# Side-chain swaps in a minibinder against MsrA

The target was bacterial peptide methionine sulfoxide reductase MsrA.

Target sequence: MLAGLLLLALPGANATGFSADAAAPDGVGVATFAGGCFWCMEPPFDALEGVISTASGYTGGHLEDPSCEQVVTGRTGHYEVVQVVYDPAVVSYERLLHVYWRNIDLLDAGGQFCDRGEPYRTAVLHHDDEQRRLAEAALQRKTERFETGIATRILPAATFYEAEGYHQDHYRKNPIRYRYYRFTCGRDARLRELWGDEAGGCGSRRHPERWQWATDARGYAPKRLGVPLIFRDVRVLPWLSFVVTAG

Starting binder sequence: PPVIDPENISEDDRELIRAMLESGRFDEEQEAILRRLLAGEGTEEDLDRFVSGLDPNQMEFIPNYLASR

Backbone model:
Amino acid sequence: MLAGLLLLALPGANATGFSADAAAPDGVGVATFAGGCFWCMEPPFDALEGVISTASGYTGGHLEDPSCEQVVTGRTGHYEVVQVVYDPAVVSYERLLHVYWRNIDLLDAGGQFCDRGEPYRTAVLHHDDEQRRLAEAALQRKTERFETGIATRILPAATFYEAEGYHQDHYRKNPIRYRYYRFTCGRDARLRELWGDEAGGCGSRRHPERWQWATDARGYAPKRLGVPLIFRDVRVLPWLSFVVTAG
Amino acid sequence: PPVIDPENISEDDRELIRAMLESGRFDEEQEAILRRLLAGEGTEEDLDRFVSGLDPNQMEFIPNYLASR
Repeated sequence: MLAGLLLLALPGANATGFSADAAAPDGVGVATFAGGCFWCMEPPFDALEGVISTASGYTGGHLEDPSCEQVVTGRTGHYEVVQVVYDPAVVSYERLLHVYWRNIDLLDAGGQFCDRGEPYRTAVLHHDDEQRRLAEAALQRKTERFETGIATRILPAATFYEAEGYHQDHYRKNPIRYRYYRFTCGRDARLRELWGDEAGGCGSRRHPERWQWATDARGYAPKRLGVPLIFRDVRVLPWLSFVVTAG
Repeated sequence: PPVIDPENISEDDRELIRAMLESGRFDEEQEAILRRLLAGEGTEEDLDRFVSGLDPNQMEFIPNYLASR
């Protein structure tokens, strides 16, 4: 009877997420991933056939209805996350995990790329026992593949708080600023170091040789830009970092 | 190749593109990409080529412009 209403409950533009206690509609899967900056985590999932929508938000902390400014303090316990609503007849949870892992620095316990601190740590937040087992199996395969300890956590899903509307679909709304941020943050260069041709799950962009980028051991901040953007969450402020160049 | 929908580009990004075109700091090919983006004719490949092709002086334009606003 209300099939159209069910589709409205799964909006690409409207902000509904699925908390741990909420049941997904029949035939719909929900997955939640912490991979650092949620601006950067939406595109790889939005590109997958079978993904119905993505929503950027906050979860895992103790503060109810947090703002971005509150979360980035690192004092709320919240992760930045992307929540993926998908058609499991078209794309599997295992496929989502495959893409997830190839879009994060799984060795970084202190953040992701240029974004430092607790909200930017990696985690897979499972919504049921099958997701938990699949995520743990994927983690085990990563511990066999990588010599150093894996920083990514496997956690139960918690209440999901959708982020402010200006955060949603940022990469589509702000293509110049997004591409500039992603490039100078060094995300793609570091992913290639970790994953080679698998980086991103579908392939990676080559960086231009005229930049001659170098990533330090922590996988962030191109040396040619001087002071890295990692000292501040530039997504909350204008594109200006804390660093002021002497002109 | 898909054309980037100009209705999705924020006014802030559109103003940034116009400022880059007015600055005289970008070459003819770079400016052609910027004009295509404003006209709704740019592609994701155009965006990647533009950003990946910036030299260090051009790269500094973006944060300096944003700081001046």

All structures and changes in binding described here came from computational prediction, and none was measured experimentally.

## Binder helices 3 and 4

The first design combined L47→Y with L66→E, and predicted binding was weaker than for the starting binder, which remained the reference. In helix 3, L47 had rested against target P175, I176 and R179, while L66 in helix 4 had only grazed target R177. The variant could not be placed reliably, so its contacts offered no explanation.

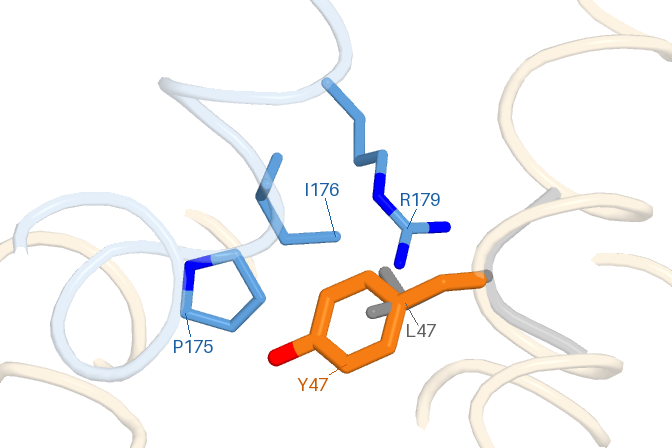
L47→Y laid onto the earlier pose beside target P175, I176 and R179, with the old side chain gray, the new one orange and target residues blue. In every panel, a dashed line is a polar contact in that particular model; the text follows the consensus of the predictions, so the two can differ.

Swapping S52→M and G53→Y in helix 3 left predicted affinity essentially unchanged, and neither swap was kept. Neither original residue had made a lasting contact. The binder shifted and M52 brushed target R210, W211 and W213, but Y53 found no steady partner, suggesting that bulk at this fringe added little.

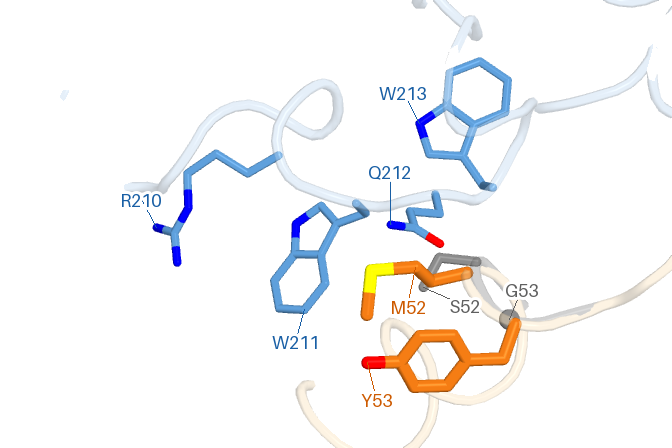
S52→M and G53→Y near target R210, W211, Q212 and W213, with the old binder laid onto the new pose.

The single swap M59→L in helix 4 was predicted to boost binding, and this design became the reference. Both side chains lay against target Y180 and F183, although the pose moved. Leucine is branched and less flexible than methionine, so it may have fitted these aromatic rings more snugly or lost less freedom on binding.

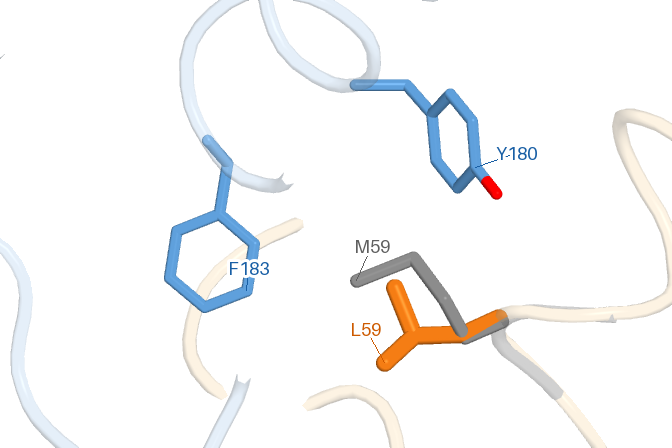
M59→L beside target Y180 and F183, with the old binder laid onto the new pose.

With F50→Y in helix 3 and D55→S in the following loop, predicted affinity increased greatly. F50 had touched target I176; Y50 kept that contact, hydrogen-bonded to the I176 backbone and also reached target R179. S55 lost the faint contact D55 had made with target R218, and in the adjusted pose binder D13 settled against target I176. The tyrosine hydroxyl was a plausible source of the gain, adding a polar anchor while preserving the ring, but the swaps were not tested apart. Both entered the reference.

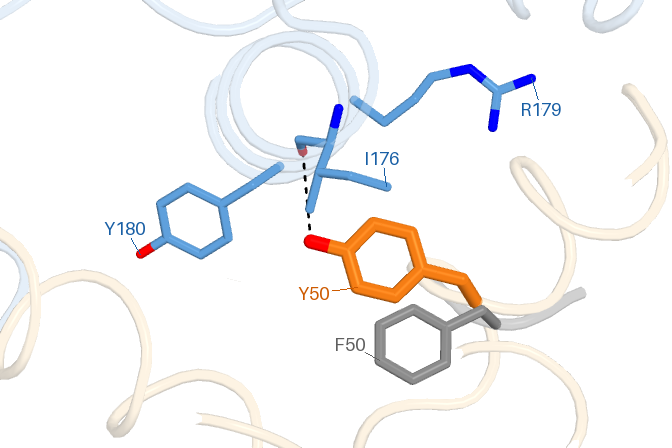
F50→Y with target I176, R179 and Y180, the old binder overlaid on the new pose.

Pairing I17→M in helix 1 with P63→V in helix 4 decreased predicted affinity, so the reference stood. Position 17 still met target I176, and position 63 still met target Y180, which binder L66 also reached as the pose moved. These contacts did not account for the decline.

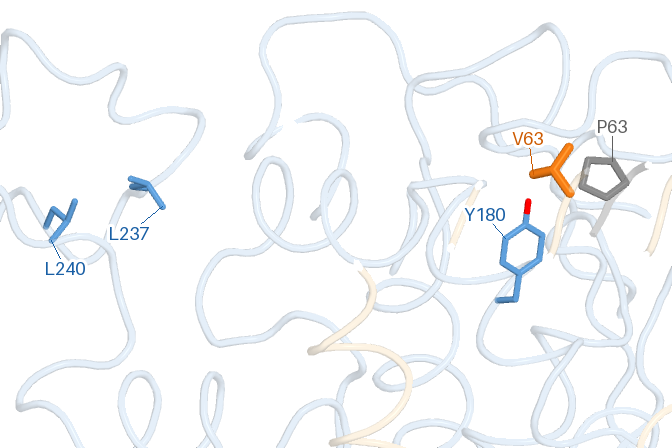
P63→V with target Y180, L237 and L240.

## Around target P175, I176 and R179

A design carrying L47→Q and Y50→A had much weaker predicted binding and was set aside. L47 had lain against target P175 and R179, whereas Q47 made a backbone-mediated hydrogen bond with R179 in a shifted pose. A50 only skimmed target I176, without the tyrosine's hydrogen bond or its contact with R179. The new polar link probably could not repay the lost packing and anchoring.

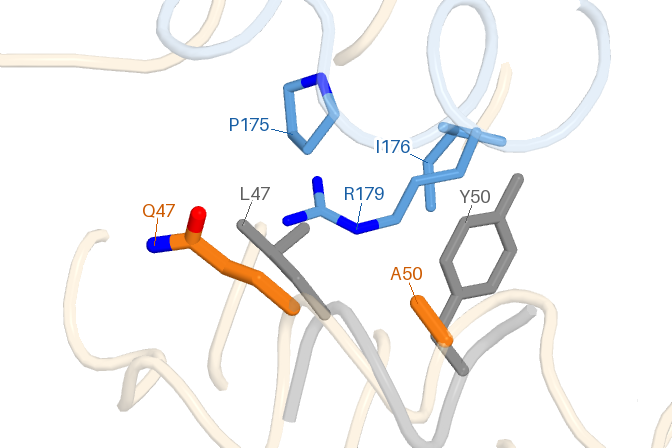
L47→Q and Y50→A near target P175, I176 and R179, with the old binder laid onto the new pose.

Together, L16→H in helix 1 and L47→V were predicted to diminish binding sharply, and the reference was retained. H16 kept the contact with target I176 and added W239, while V47 touched target P175, I176 and R179. The binder moved, bringing its I4 onto target P175, but Y50 lost both its packing and its hydrogen bond with I176. That loss may have outweighed the new contacts.

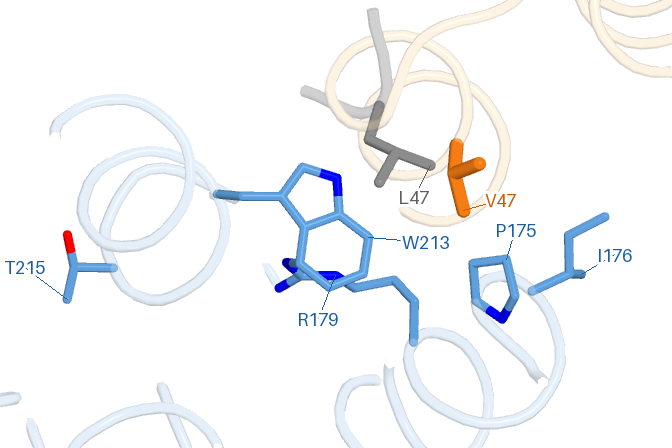
L47→V among target P175, I176, R179, W213 and T215.

Next came L16→M with L47→E, for which predicted affinity decreased steeply; neither was carried forward. The leucines had covered target I176, P175 and R179, and no dependable pose emerged for their replacements. Glutamate might seem a natural partner for arginine, but position 47 may instead have needed a nonpolar surface for the proline ring and the arginine's hydrocarbon stem.

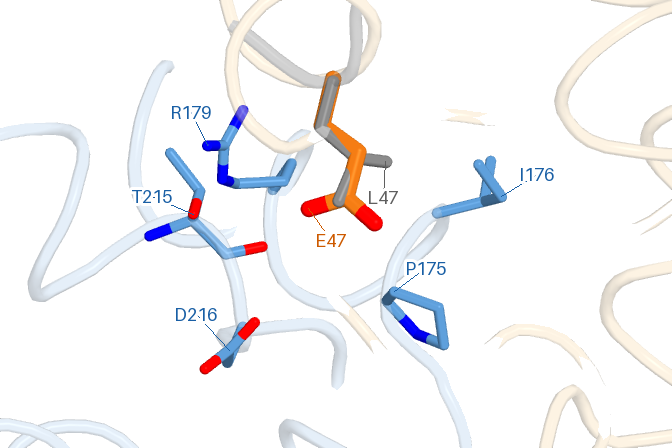
L47→E laid onto the earlier pose, with target P175, I176, R179, T215 and D216.

Predicted binding was far weaker with L47→Y and V51→F in helix 3, and the design was dropped. Y47 kept target P175 and R179 and added I176, while position 51 kept target R179 but exchanged F183 for Y180. Binder Y50 again lost its hydrogen bond and packing with I176. The larger rings may have pushed the helix out of the position that supported those interactions.

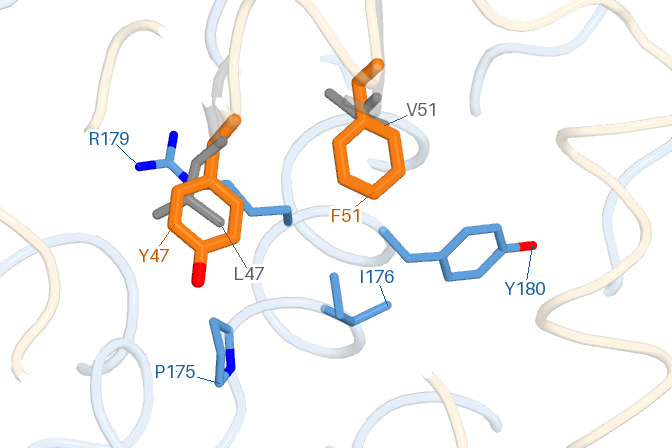
V51→F and L47→Y with target P175, I176, R179 and Y180, the old binder overlaid on the new pose.

The swaps L37→A in helix 2 and L47→A brought a large decrease in predicted affinity, leaving the reference unchanged. No trustworthy placement was found for the variant. L37 had made only glancing contact with target I176, so losing the packing of L47 on target P175 and R179 seemed the likelier cause, although trimming either leucine could also have loosened the binder's fold.

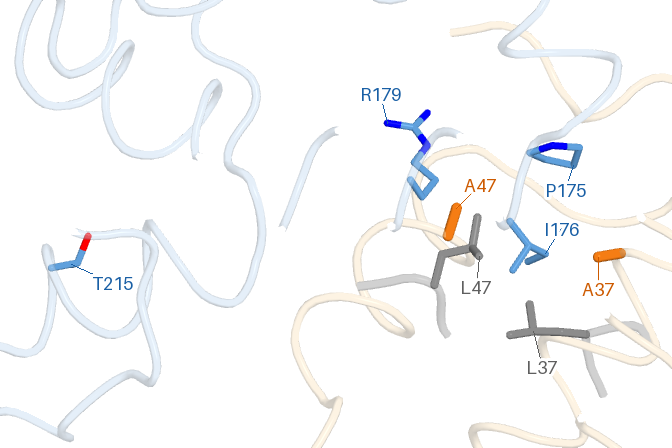
L47→A and L37→A with target P175, I176, R179 and T215.

## Target R179, Y180 and F183

Combining V51→K with L66→A was predicted to diminish binding greatly, and both swaps were discarded. V51 had sat against target R179 and F183, while L66 had lightly touched target R177. The variant's pose was too uncertain to interpret, but a positive lysine would plausibly suit this arginine and aromatic ring less well than a compact, nonpolar valine.

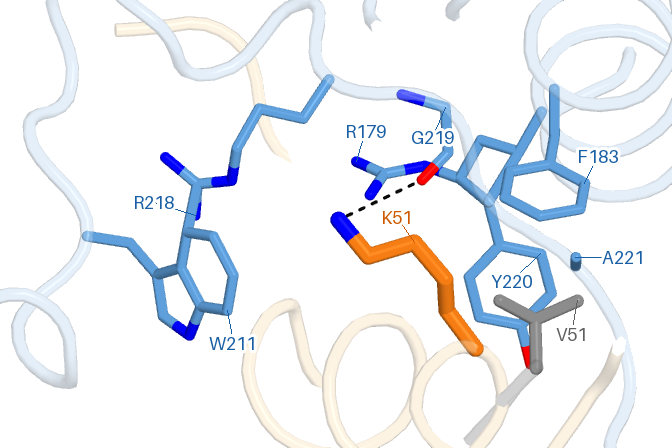
V51→K with target R179, F183, W211, R218, G219, Y220 and A221.

For I9→Q in the N-terminal loop plus L59→V, predicted binding was much weaker, so the reference held. Q9 stayed on target P175. V59 gave up leucine's packing on target Y180 and F183, instead making a backbone-mediated hydrogen bond with Y180 and touching target W213; the shift also brought binder L37 onto target I176. Valine may have been too short to span both rings, though the polar swap at position 9 could have contributed.

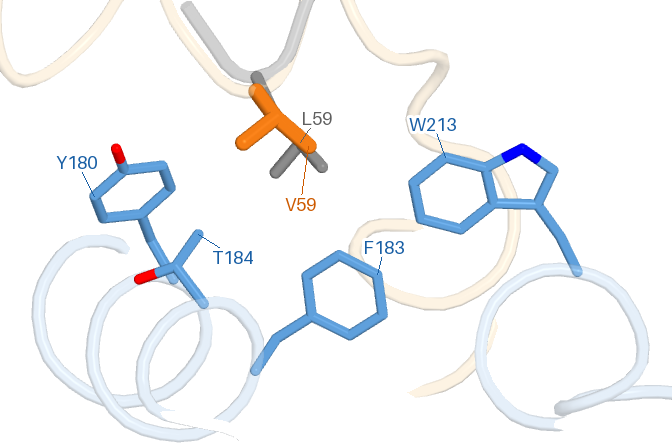
L59→V near target Y180, F183, T184 and W213, with the old binder laid onto the new pose.

On its own, D48→R in helix 3 decreased predicted affinity and was not adopted. D48 had made marginal contact with target R179 in the reference, and R48 had no consistent partner in the altered pose. Reversing the charge probably replaced an attraction with a repulsion, which can matter even without close packing.

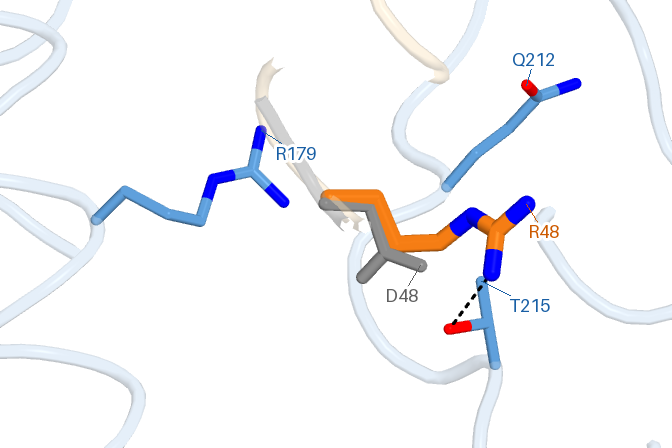
D48→R with target R179, Q212 and T215, the old binder overlaid on the new pose.

## The target stretch from K173 to R179

Predicted affinity increased with D13→E in helix 1 and P63→R in helix 4, making this design the reference. Like aspartate, E13 touched target N174 and I176, hydrogen-bonded to the backbone of I176 and R177, and formed a salt bridge with R177. It also reached target P175. As the pose adjusted, binder L16 met target R177, and binder M20 and L34 closed onto target I176. R63 only brushed target Y180, where proline had packed. Glutamate's extra methylene may have let the binder seat better while keeping its polar links, but neither swap was isolated.

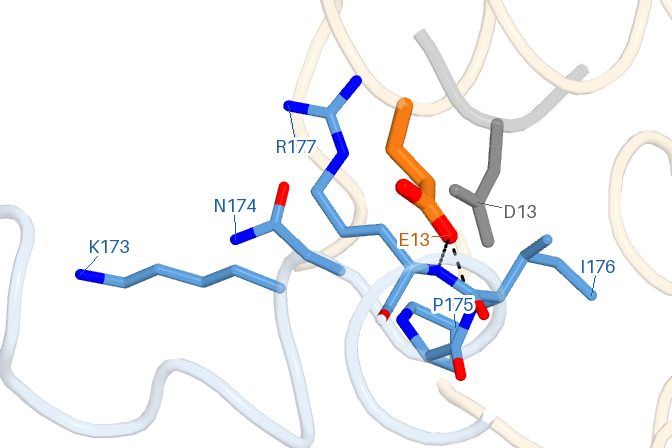
D13→E with target K173, N174, P175, I176 and R177.

The loop swap I9→L gave weaker predicted binding and was not kept. Both isomers rested on target P175, but the pose changed: binder L66 gained contact with target R177, while Y50 lost its hydrogen bond to target I176 and its packing on R179. A difference in branching thus appeared to affect anchoring elsewhere in the interface.

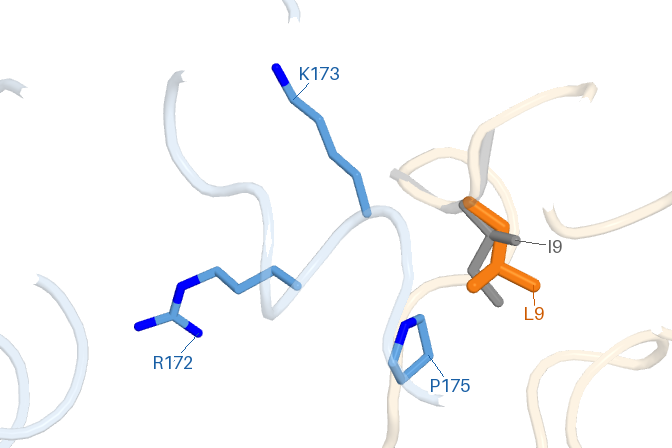
I9→L near target R172, K173 and P175, with the old binder laid onto the new pose.

In helix 3, E44→K and Y50→L were predicted to diminish binding substantially, and the reference stayed in place. K44 lost the salt bridge to target R179, and L50 scarcely reached target I176, with no hydroxyl to bond to its backbone. The accompanying shift broke the hydrogen bond from binder E13 to the target R177 backbone, and separated binder L16 from R177 and binder L34 from I176. Either swap could have driven the loss.

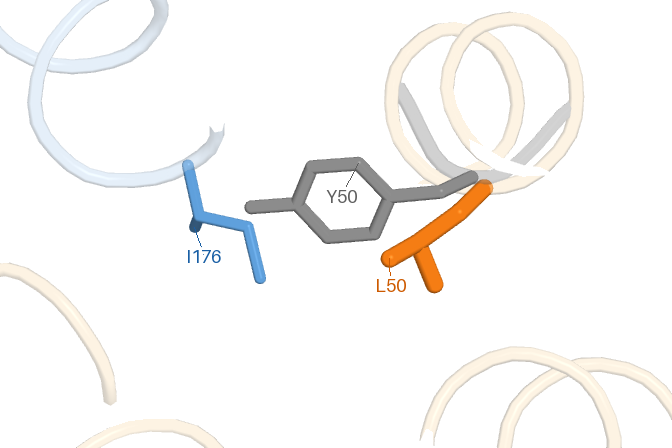
Y50→L beside target I176, with the old binder laid onto the new pose.

## The whole interface

The best design carried D13→E, F50→Y, D55→S, M59→L and P63→R. Its predicted binding was far stronger than that of the starting binder, and its interface was modelled with confidence.

Final binder sequence: PPVIDPENISEDERELIRAMLESGRFDEEQEAILRRLLAGEGTEEDLDRYVSGLSPNQLEFIRNYLASR

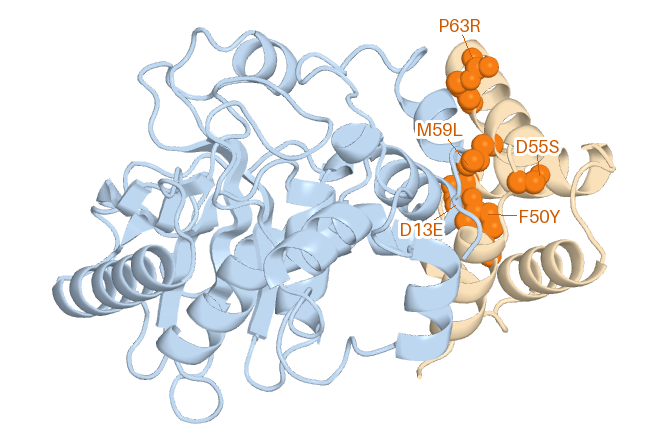
The final complex, with the target pale blue, the binder pale orange and side chains that differ from the start shown as orange spheres.

The predictions favored a binder that surrounded target P175 and I176 with nonpolar side chains while hydrogen-bonding to the nearby backbone. Binder I9 and L47 covered P175, and L16, I17, M20, L34 and L37 gathered around I176. Glutamate at binder position 13 and tyrosine at 50 supplied backbone anchors, though each arrived alongside another swap, and binder S10 bonded to target K173 and N174.

Farther along the target helix, the predictions favored acidic binder residues at 44 and 48 beside target R179, a compact valine at 51 against target R179 and F183, and leucine at 59 across target Y180 and F183. Binder I62 and L66 completed the cover of Y180.

They disfavored positive charges near target R179, a shorter side chain at binder position 59, and changes that removed or dislodged binder Y50. Every design that replaced L47, whether with a smaller, larger, polar or charged residue, also had weaker predicted binding. Each included a second swap, but the repeated pattern argued for keeping leucine there.